Side-chain swaps in a minibinder against a Bradyrhizobium acyl-CoA dehydrogenase family protein

A lone tryptophan, next to an arginine, marked the mostly helical site on the target, an acyl-CoA dehydrogenase family protein from Bradyrhizobium. Every structure and outcome here was computed, and none was measured.

Target sequence: MANDNLARKIDDDVYTRLDAMDATVKVNADRNDRESRFPRENLRALAEAGWTGVLNEPQFGGLGLSHLDFAEAAYRIGQADASTGLVYVMHVGAAQTINLFGNTDQKERWLKAGNGSPLRHLLDQ

Starting binder, 92 residues: DESKFARIYKLLEEGNIDEAVAEIEKLMNEEEKEMEKQAKEIKEDEDGDGDGKLSDKELEKLVEKQFKKARKRAEDYAKVMAAAIKLSKKNQ

Predicted complex (target, then binder):
């Protein structure tokens, strides 16, 4: 089916980006441990790879994937850096709150921003 | 609950990664149902215009509640991931 081929290509591409991020997360984890820092560089990189939007609808810049994809990403990210895994799960949970209960305007304002999303500002508080 | 995370941890130790991921998904679905209950309680407290959606402030309240729950859940995930890393290195 044409839709199956497109979906498979999209899935392969996003997982290729996730695999590439695994090495980067490991390198940054070694550098950041010394200062007990919030893993801002890693979260930014995951957002650029699209994975912070794993459950978000594509019309709002998300991947439109399942909870299984989220669990797989959380597992891989946590293997590379537990602190990044924690922040990743917190971000996706907040995004899911907006997915379930936000209207279109709220989703547009809160989910579509990508790398500088309002969700990240709430996490920093 | 600790028994759910203990089962996930055991599945990871046994190398049953697919089953561990499936159990994580079940846990996530249960958390979403609880969030639906919380959203309904927040909306009913406001007893607003009845469009069924949360105001910006109500949505922020719900997000803040989810941050507290997600932090606890993520700490449990971090323990599970640390165990998986140790098992991977042990097999090298």
């Amino acid at each position: 089916m044409a839709n199956d081929n497109l979906a498979r290509k999209i899935d392969d591409d996003v997982y290729t980006r996730l695999d590439a991020m695994d090495a980067t997360v490991k390198v940054n984890a070694d550098r950041n441990d010394r200062e007990s820092r919030f893993p801002r560089e890693n979260l930014r990189a995951l957002a650029e790879a699209g994975w912070t939007g794993v459950l978000n609808e594509p019309q709002f810049g998300g991947l439109g994937l399942s909870h299984l994809d989220f669990a797989e990403a959380a597992y891989r990210i946590g293997q590379a850096d537990a602190s990044t895994g924690l922040v990743y799960v917190m971000h996706v949970g907040a995004a899911q709150t907006i997915n379930l209960f936000g209207n279109t305007d709220q989703k547009e304002r809160w989910l579509k921003a990508g790398n500088g999303s309002p969700l990240r500002h709430l996490l920093d508080q | 609950d600790e028994s759910k995370f203990a089962r996930i941890y055991k599945l990871l130790e046994e190398g049953n990664i697919d089953e561990a991921v499936a159990e994580i998904e079940k846990l996530m679905n249960e958390e979403e149902k609880e969030m639906e209950k919380q959203a309904k309680e927040i909306k009913e407290d406001e007893d607003g215009d009845g469009d069924g959606k949360l105001s910006d402030k109500e949505l922020e309240k719900l997000v803040e509640k989810q941050f507290k729950k997600a932090r606890k859940r993520a700490e449990d995930y971090a323990k599970v991931m640390a165990a998986a890393i140790k098992l991977s290195k042990k097999n090298q």

At each step a script made swaps in the best design so far, called the reference, and the result was compared with it. All swaps were in the binder.

1. V21Q/A70F was computed to be favorable and became the reference. On binder helix 3, A70 had only grazed target V89 and M90, whereas the phenylalanine packed against both and reached target G93. On helix 2, Q21 kept little of the valine's contact with target L68. The ring plausibly filled hydrophobic space beside the glycine, but the pose shifted and neither swap was tested alone.

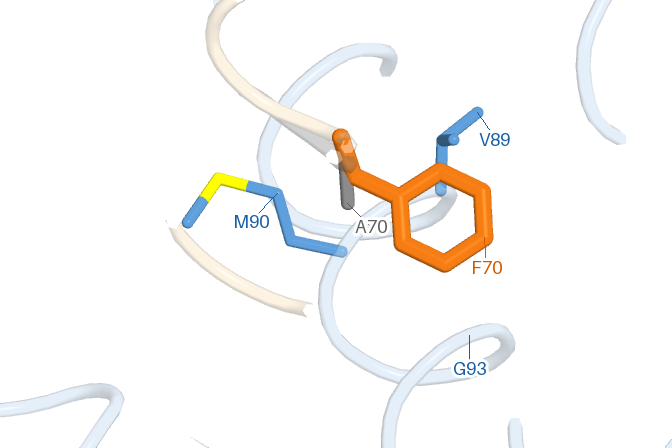
A70F beside target V89, M90 and G93, with the old side chain gray, the new one orange and target residues blue. Only one of the repeated predictions is pictured each time, with dashes for its possible hydrogen bonds; the text goes by what most predictions agree on, which may be fewer bonds.

2. L59I/L62Y was expected to hurt and was dropped. On helix 3, L59 had rested against target I98, F101 and Q106, and L62 against target T97 and F101. The variant could not be placed reliably. A branch nearer the backbone or a larger, more polar ring may have fitted this patch poorly.

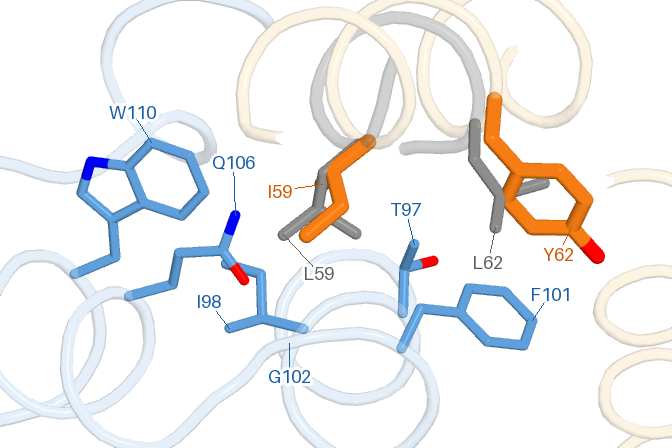
L59I/L62Y with target T97, I98, F101 and Q106.

3. L54K/E60D was computed to be unfavorable. Binder loop residue L54 had made a backbone hydrogen bond to target Q106, and E60 on helix 3 had lain against target W110. No dependable pose emerged, so the added loop charge and the shorter acid both remained possible causes.

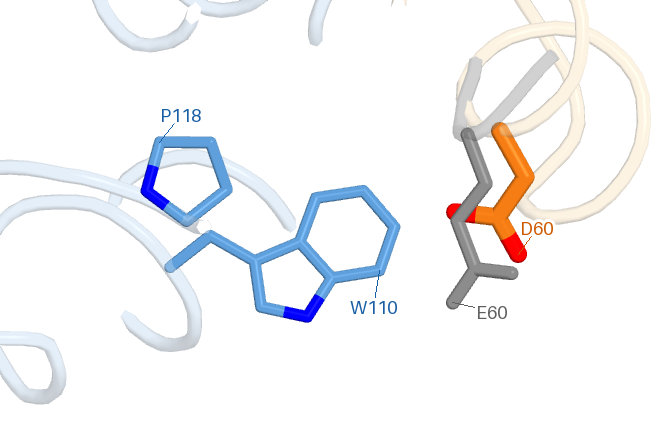
E60D near target W110 and P118.

4. E60R/V63I made no clear computed difference, and the reference stood. R60 kept the contact with target W110 and added target L122, while I63 touched the same target residues as the valine: A94, T97, I98 and L122. Binder Q66 lost target T97. The tolerated charge reversal suggested that position 60 did not require an acid.

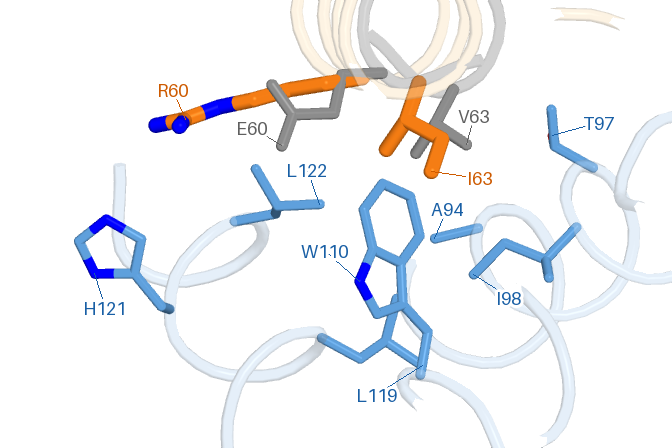
E60R/V63I among target A94, T97, I98, W110 and L122.

5. F67V/M81Y, both on helix 3, was expected neither to help nor to hurt and was not kept. F67 had covered target M90, A94, L122 and L123, while the valine merely brushed the first two. Y81 lost the methionine's contact with target A71, and binder R71 gained target M90. The contacts did not explain why these losses cost so little.

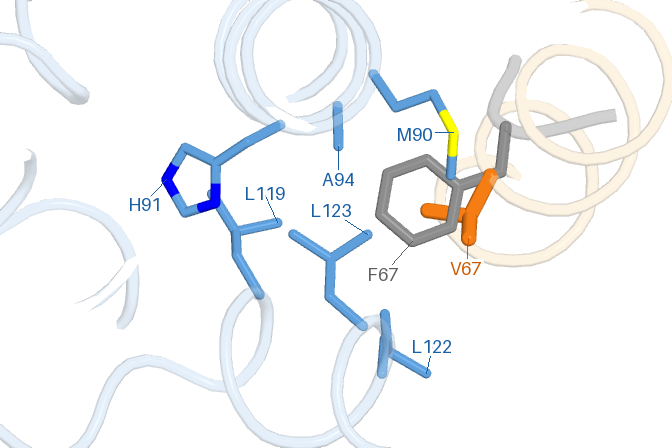
F67V facing target M90, A94, L122 and L123.

6. L62Y/F67D was computed to be unfavorable. With no trustworthy pose, the packing of L62 on target T97 and F101 and of F67 around target M90 had no clear replacement. Burying an aspartate among nonpolar groups is usually costly, but L62Y, shared with step 2, could also have been responsible.

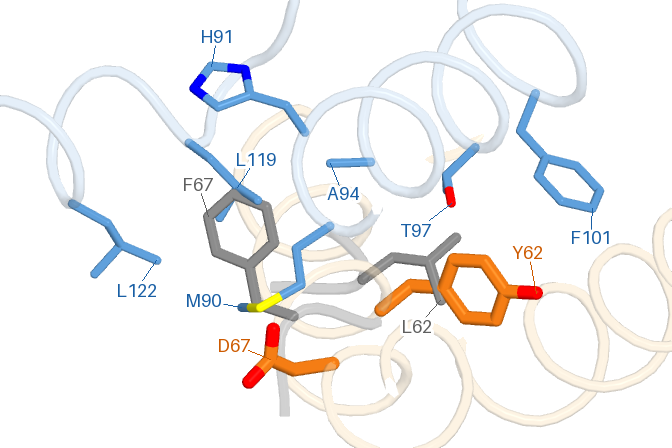
L62Y/F67D with target M90, A94, T97, F101 and L122.

7. N16K/L54M, both in loops, was expected to help and was carried forward. M54 retained the backbone hydrogen bond to target Q106 and added packing on target F101, a natural partner for a flexible nonpolar chain. Position 16 had no lasting target contact before or after. The pose also moved, giving hydrogen bonds from binder E13 to target Y75 and from binder E25 to target H67, so the benefit may have been spread out.

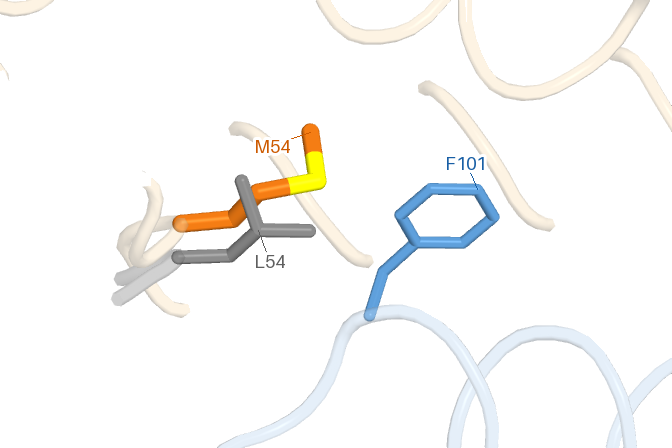
L54M next to target F101.

8. L12Y/D56P was computed to be strongly unfavorable. D56, early in helix 3, had formed a hydrogen bond to target Q106 and a salt bridge to target R109 while leaning on target W110. L12 on helix 1 had only skimmed target L68, A71 and E72. The variant had no reliable pose, perhaps because proline could supply neither polar interaction.

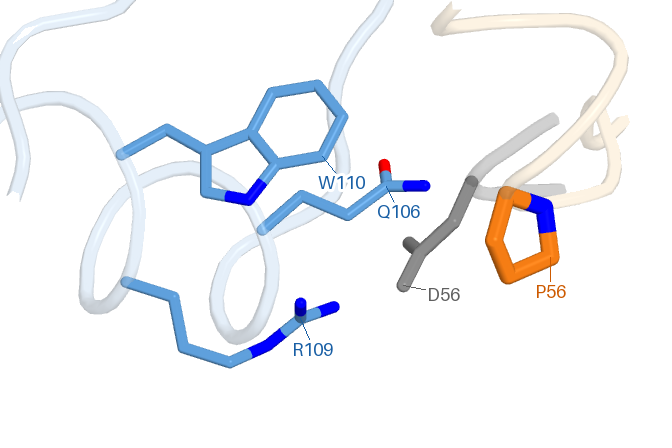
D56P, laid onto the earlier design's pose, with target Q106, R109 and W110.

9. D56S/K89S was expected to hurt badly. The binder's placement again became uncertain. Since loop residue K89 had made no stable target contact, the likelier cause was D56S: serine can form hydrogen bonds but has no charge to pair with target R109.

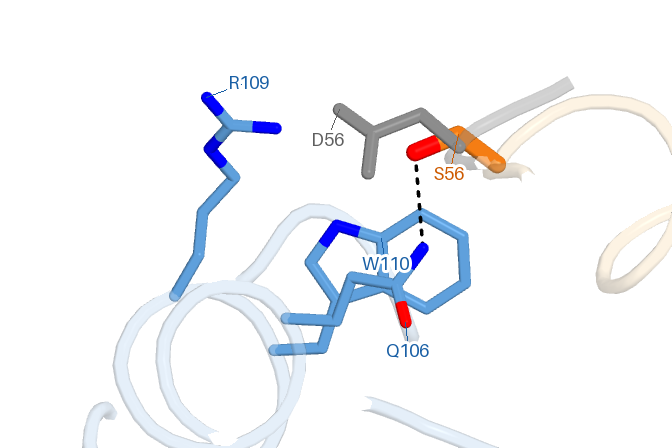
D56S beside target Q106, R109 and W110.

10. Y9D/D56G was computed to be highly unfavorable. It removed both a helix 1 ring that had lain on target Y75 and the carboxylate serving target Q106 and R109, leaving no credible pose. Three large setbacks involving D56 implied that it was an anchor, although each included a second swap.

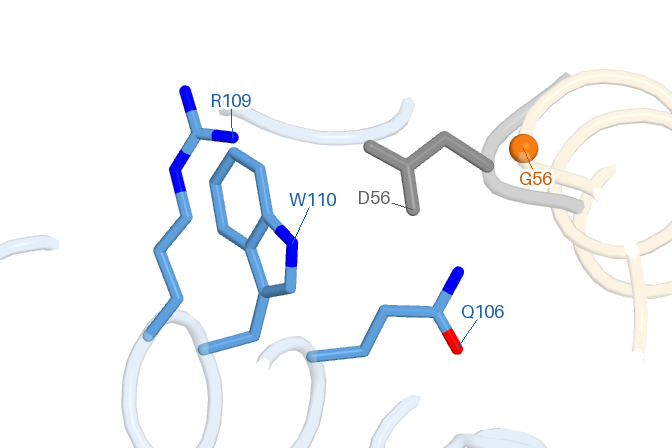
D56G with target Q106, R109 and W110.

11. E13D/Q21L was expected to hurt. E13 on helix 1 had packed against target Y75 and hydrogen-bonded to it, contacts the shorter aspartate lacked. L21 lost the glutamine's faint touch on target L68. In the shifted pose binder Y9 also left target Y75, and binder I24 and M35 left target H67 and L100, respectively. Extra packing by binder F67 apparently did not compensate.

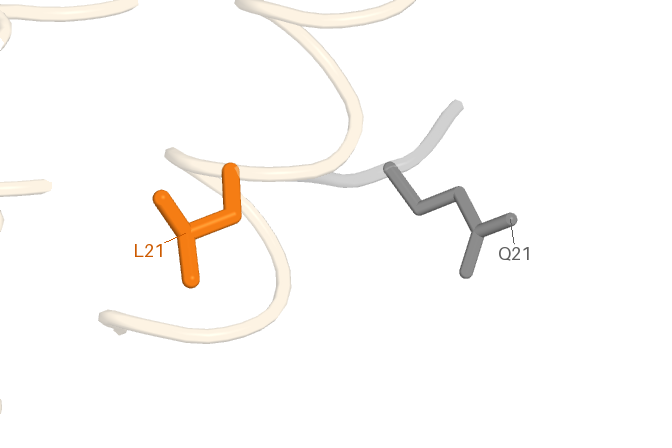
Q21L, with the old binder laid onto the new pose and no target residue near enough to draw.

12. M28L/L59F was computed to be very unfavorable. M28 on helix 2 had touched target H67, and L59 had nestled among target I98, F101, Q106 and W110. No reliable pose remained. Together with step 2, this hinted that the pocket preferred the shape of leucine, though M28L may have contributed.

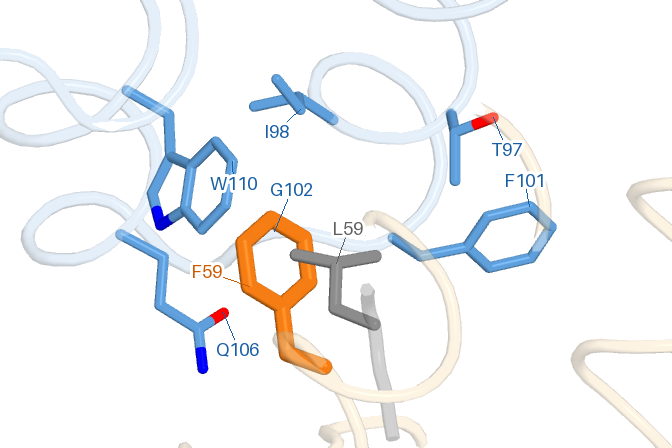
L59F amid target I98, F101, Q106 and W110.

13. K53E/I85K was expected to help greatly and became the reference. In the loop, E53 packed against target N103, which the lysine had scarcely reached. Late in helix 3, K85 traded the isoleucine's packing on target G78 and Q79 for light contact with target Q79 and A80. Binder R71 gained target M90, but binder E13 lost its hydrogen bond to target Y75 and binder M54 left target F101. These contacts did not account for so large a gain.

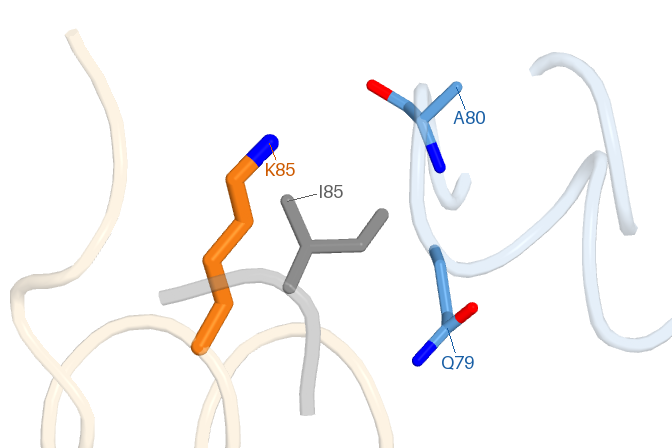
I85K near target Q79 and A80, with the old binder laid onto the new pose.

14. Q66Y/E75Y was computed to be unfavorable. On helix 3, Q66 had packed against target T97 and E75 against target L86, and neither tyrosine held a steady contact. Those losses seemingly outweighed new packing of binder L59 on target I98 and binder M81 on target Y75.

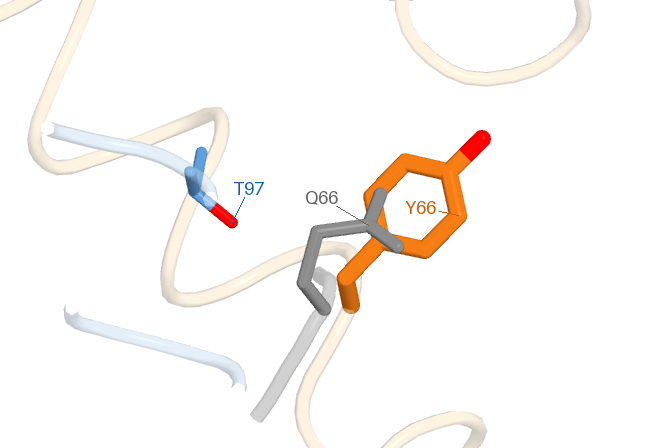
Q66Y with target T97.

15. M81F, a single swap, was computed to be favorable and was kept. The methionine had touched target Q79, whereas the ring lay across target G78, A82, G85 and L86. Glycines and alanine leave a shallow hollow on a helix, which probably suited a flat nonpolar ring. Tyrosine had found no steady contact in step 5, perhaps because of its hydroxyl or the different surrounding sequence.

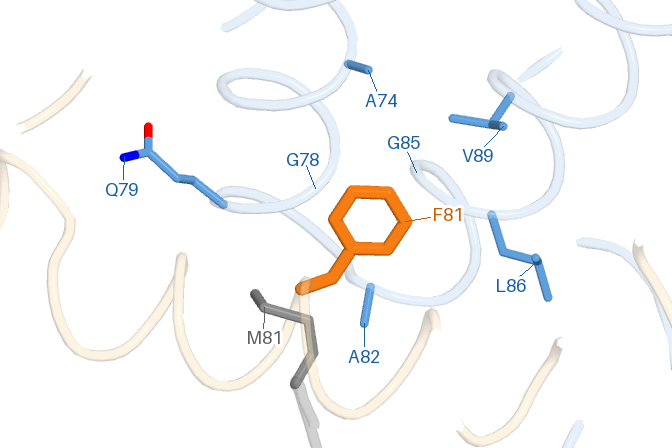
M81F alongside target G78, Q79, A82, G85 and L86.

16. E25F was expected to hurt. On helix 2, the glutamate had hydrogen-bonded to target H67, while the phenylalanine packed on target L68, A71, E72 and Y75 in a shifted pose. Its helix 2 neighbors gained contacts, but binder F5 lost target F70, and binder Y9 lost target A74 and Y75. The new packing apparently did not repay the lost hydrogen bond and helix 1 contacts.

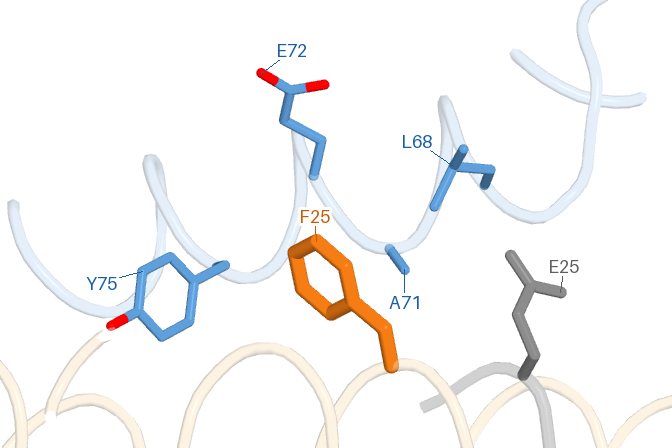
E25F with target L68, A71, E72 and Y75, the old binder laid onto the new pose.

17. R7K/Q66Y was computed to be roughly neutral and was not adopted. Position 7 on helix 1 had no steady target contact either way. Y66 exchanged target T97 for M90, G93 and A94, while binder M35, L59 and F70 lost target T97, I98 and G93, respectively. Gains and losses may have cancelled, and the setback in step 14 may have reflected E75Y or the earlier reference.

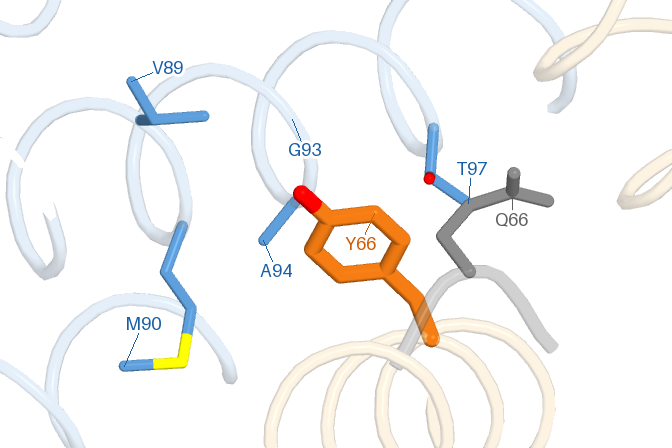
Q66Y near target M90, G93, A94 and T97.

18. R7K alone was expected to change little, and the reference stayed. Neither basic side chain engaged the target, although binder F5 lost its contact with target F70. This suggested that Q66Y had also been close to neutral in step 17.

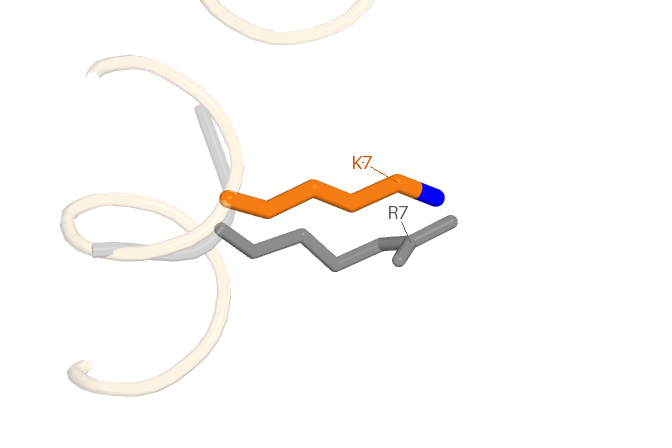
R7K, with no target residue close enough to draw.

19. F67W came out about even in the computation and was not kept. The phenylalanine had packed on target A94 and L122, and the tryptophan touched target M90, L122 and Q125. With step 5, this suggested a roomy position that accepted nonpolar side chains of quite different sizes.

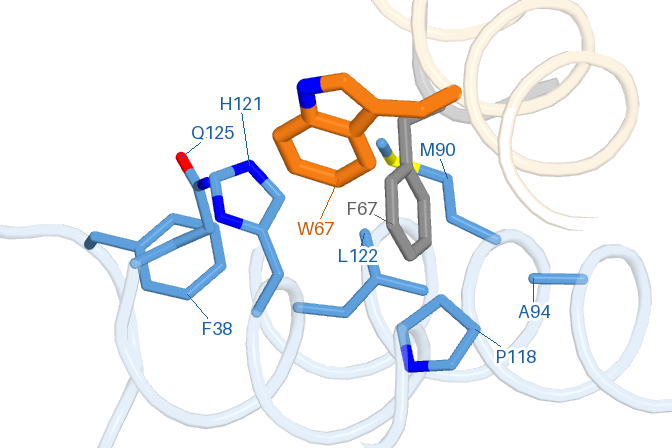
F67W among target M90, A94, L122 and Q125.

The best design overall was the reference from step 15, carrying N16K/V21Q/K53E/L54M/A70F/M81F/I85K. It was computed to be far more favorable than the start, and its interface was predicted with confidence.

Final sequence: DESKFARIYKLLEEGKIDEAQAEIEKLMNEEEKEMEKQAKEIKEDEDGDGDGEMSDKELEKLVEKQFKKFRKRAEDYAKVFAAAKKLSKKNQ

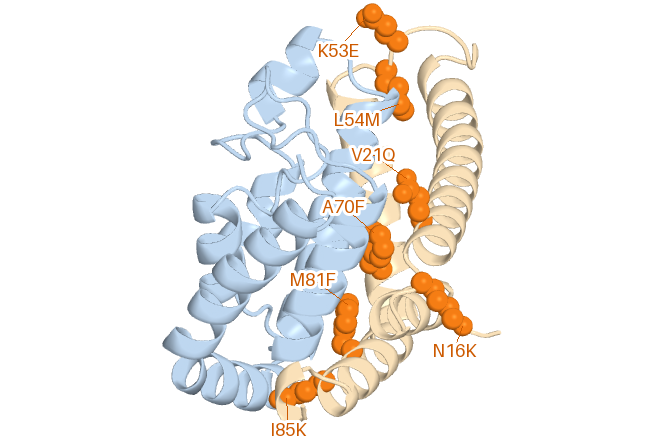
The whole final complex, with the target pale blue, the binder pale orange and side chains that differ from the start as orange spheres.

For this target, the predictions favored a long nonpolar face on binder helix 3. Phenylalanine at 81, over target G78, A82, G85 and L86, was the only gain isolated by a single swap. Binder F70, which arrived in a pair, similarly covered target V89, M90 and G93. Leucines at 59 and 62 appeared to suit the patch around target F101, while position 63 accepted valine or isoleucine and position 67 accepted valine, phenylalanine or tryptophan.

The predictions also favored polar contacts around that face, above all an aspartate at binder 56 for target Q106 and R109. Binder E25 hydrogen-bonded to target H67, binder E53 to target N103, and the backbone of binder M54 to target Q106. Binder Y9 and L12 covered target Y75.

The predictions argued against trading binder E25 for phenylalanine. On the evidence of paired swaps, they also argued against replacing binder D56, reshaping L59, putting tyrosine at 62 or an acid at 67, and shortening E13.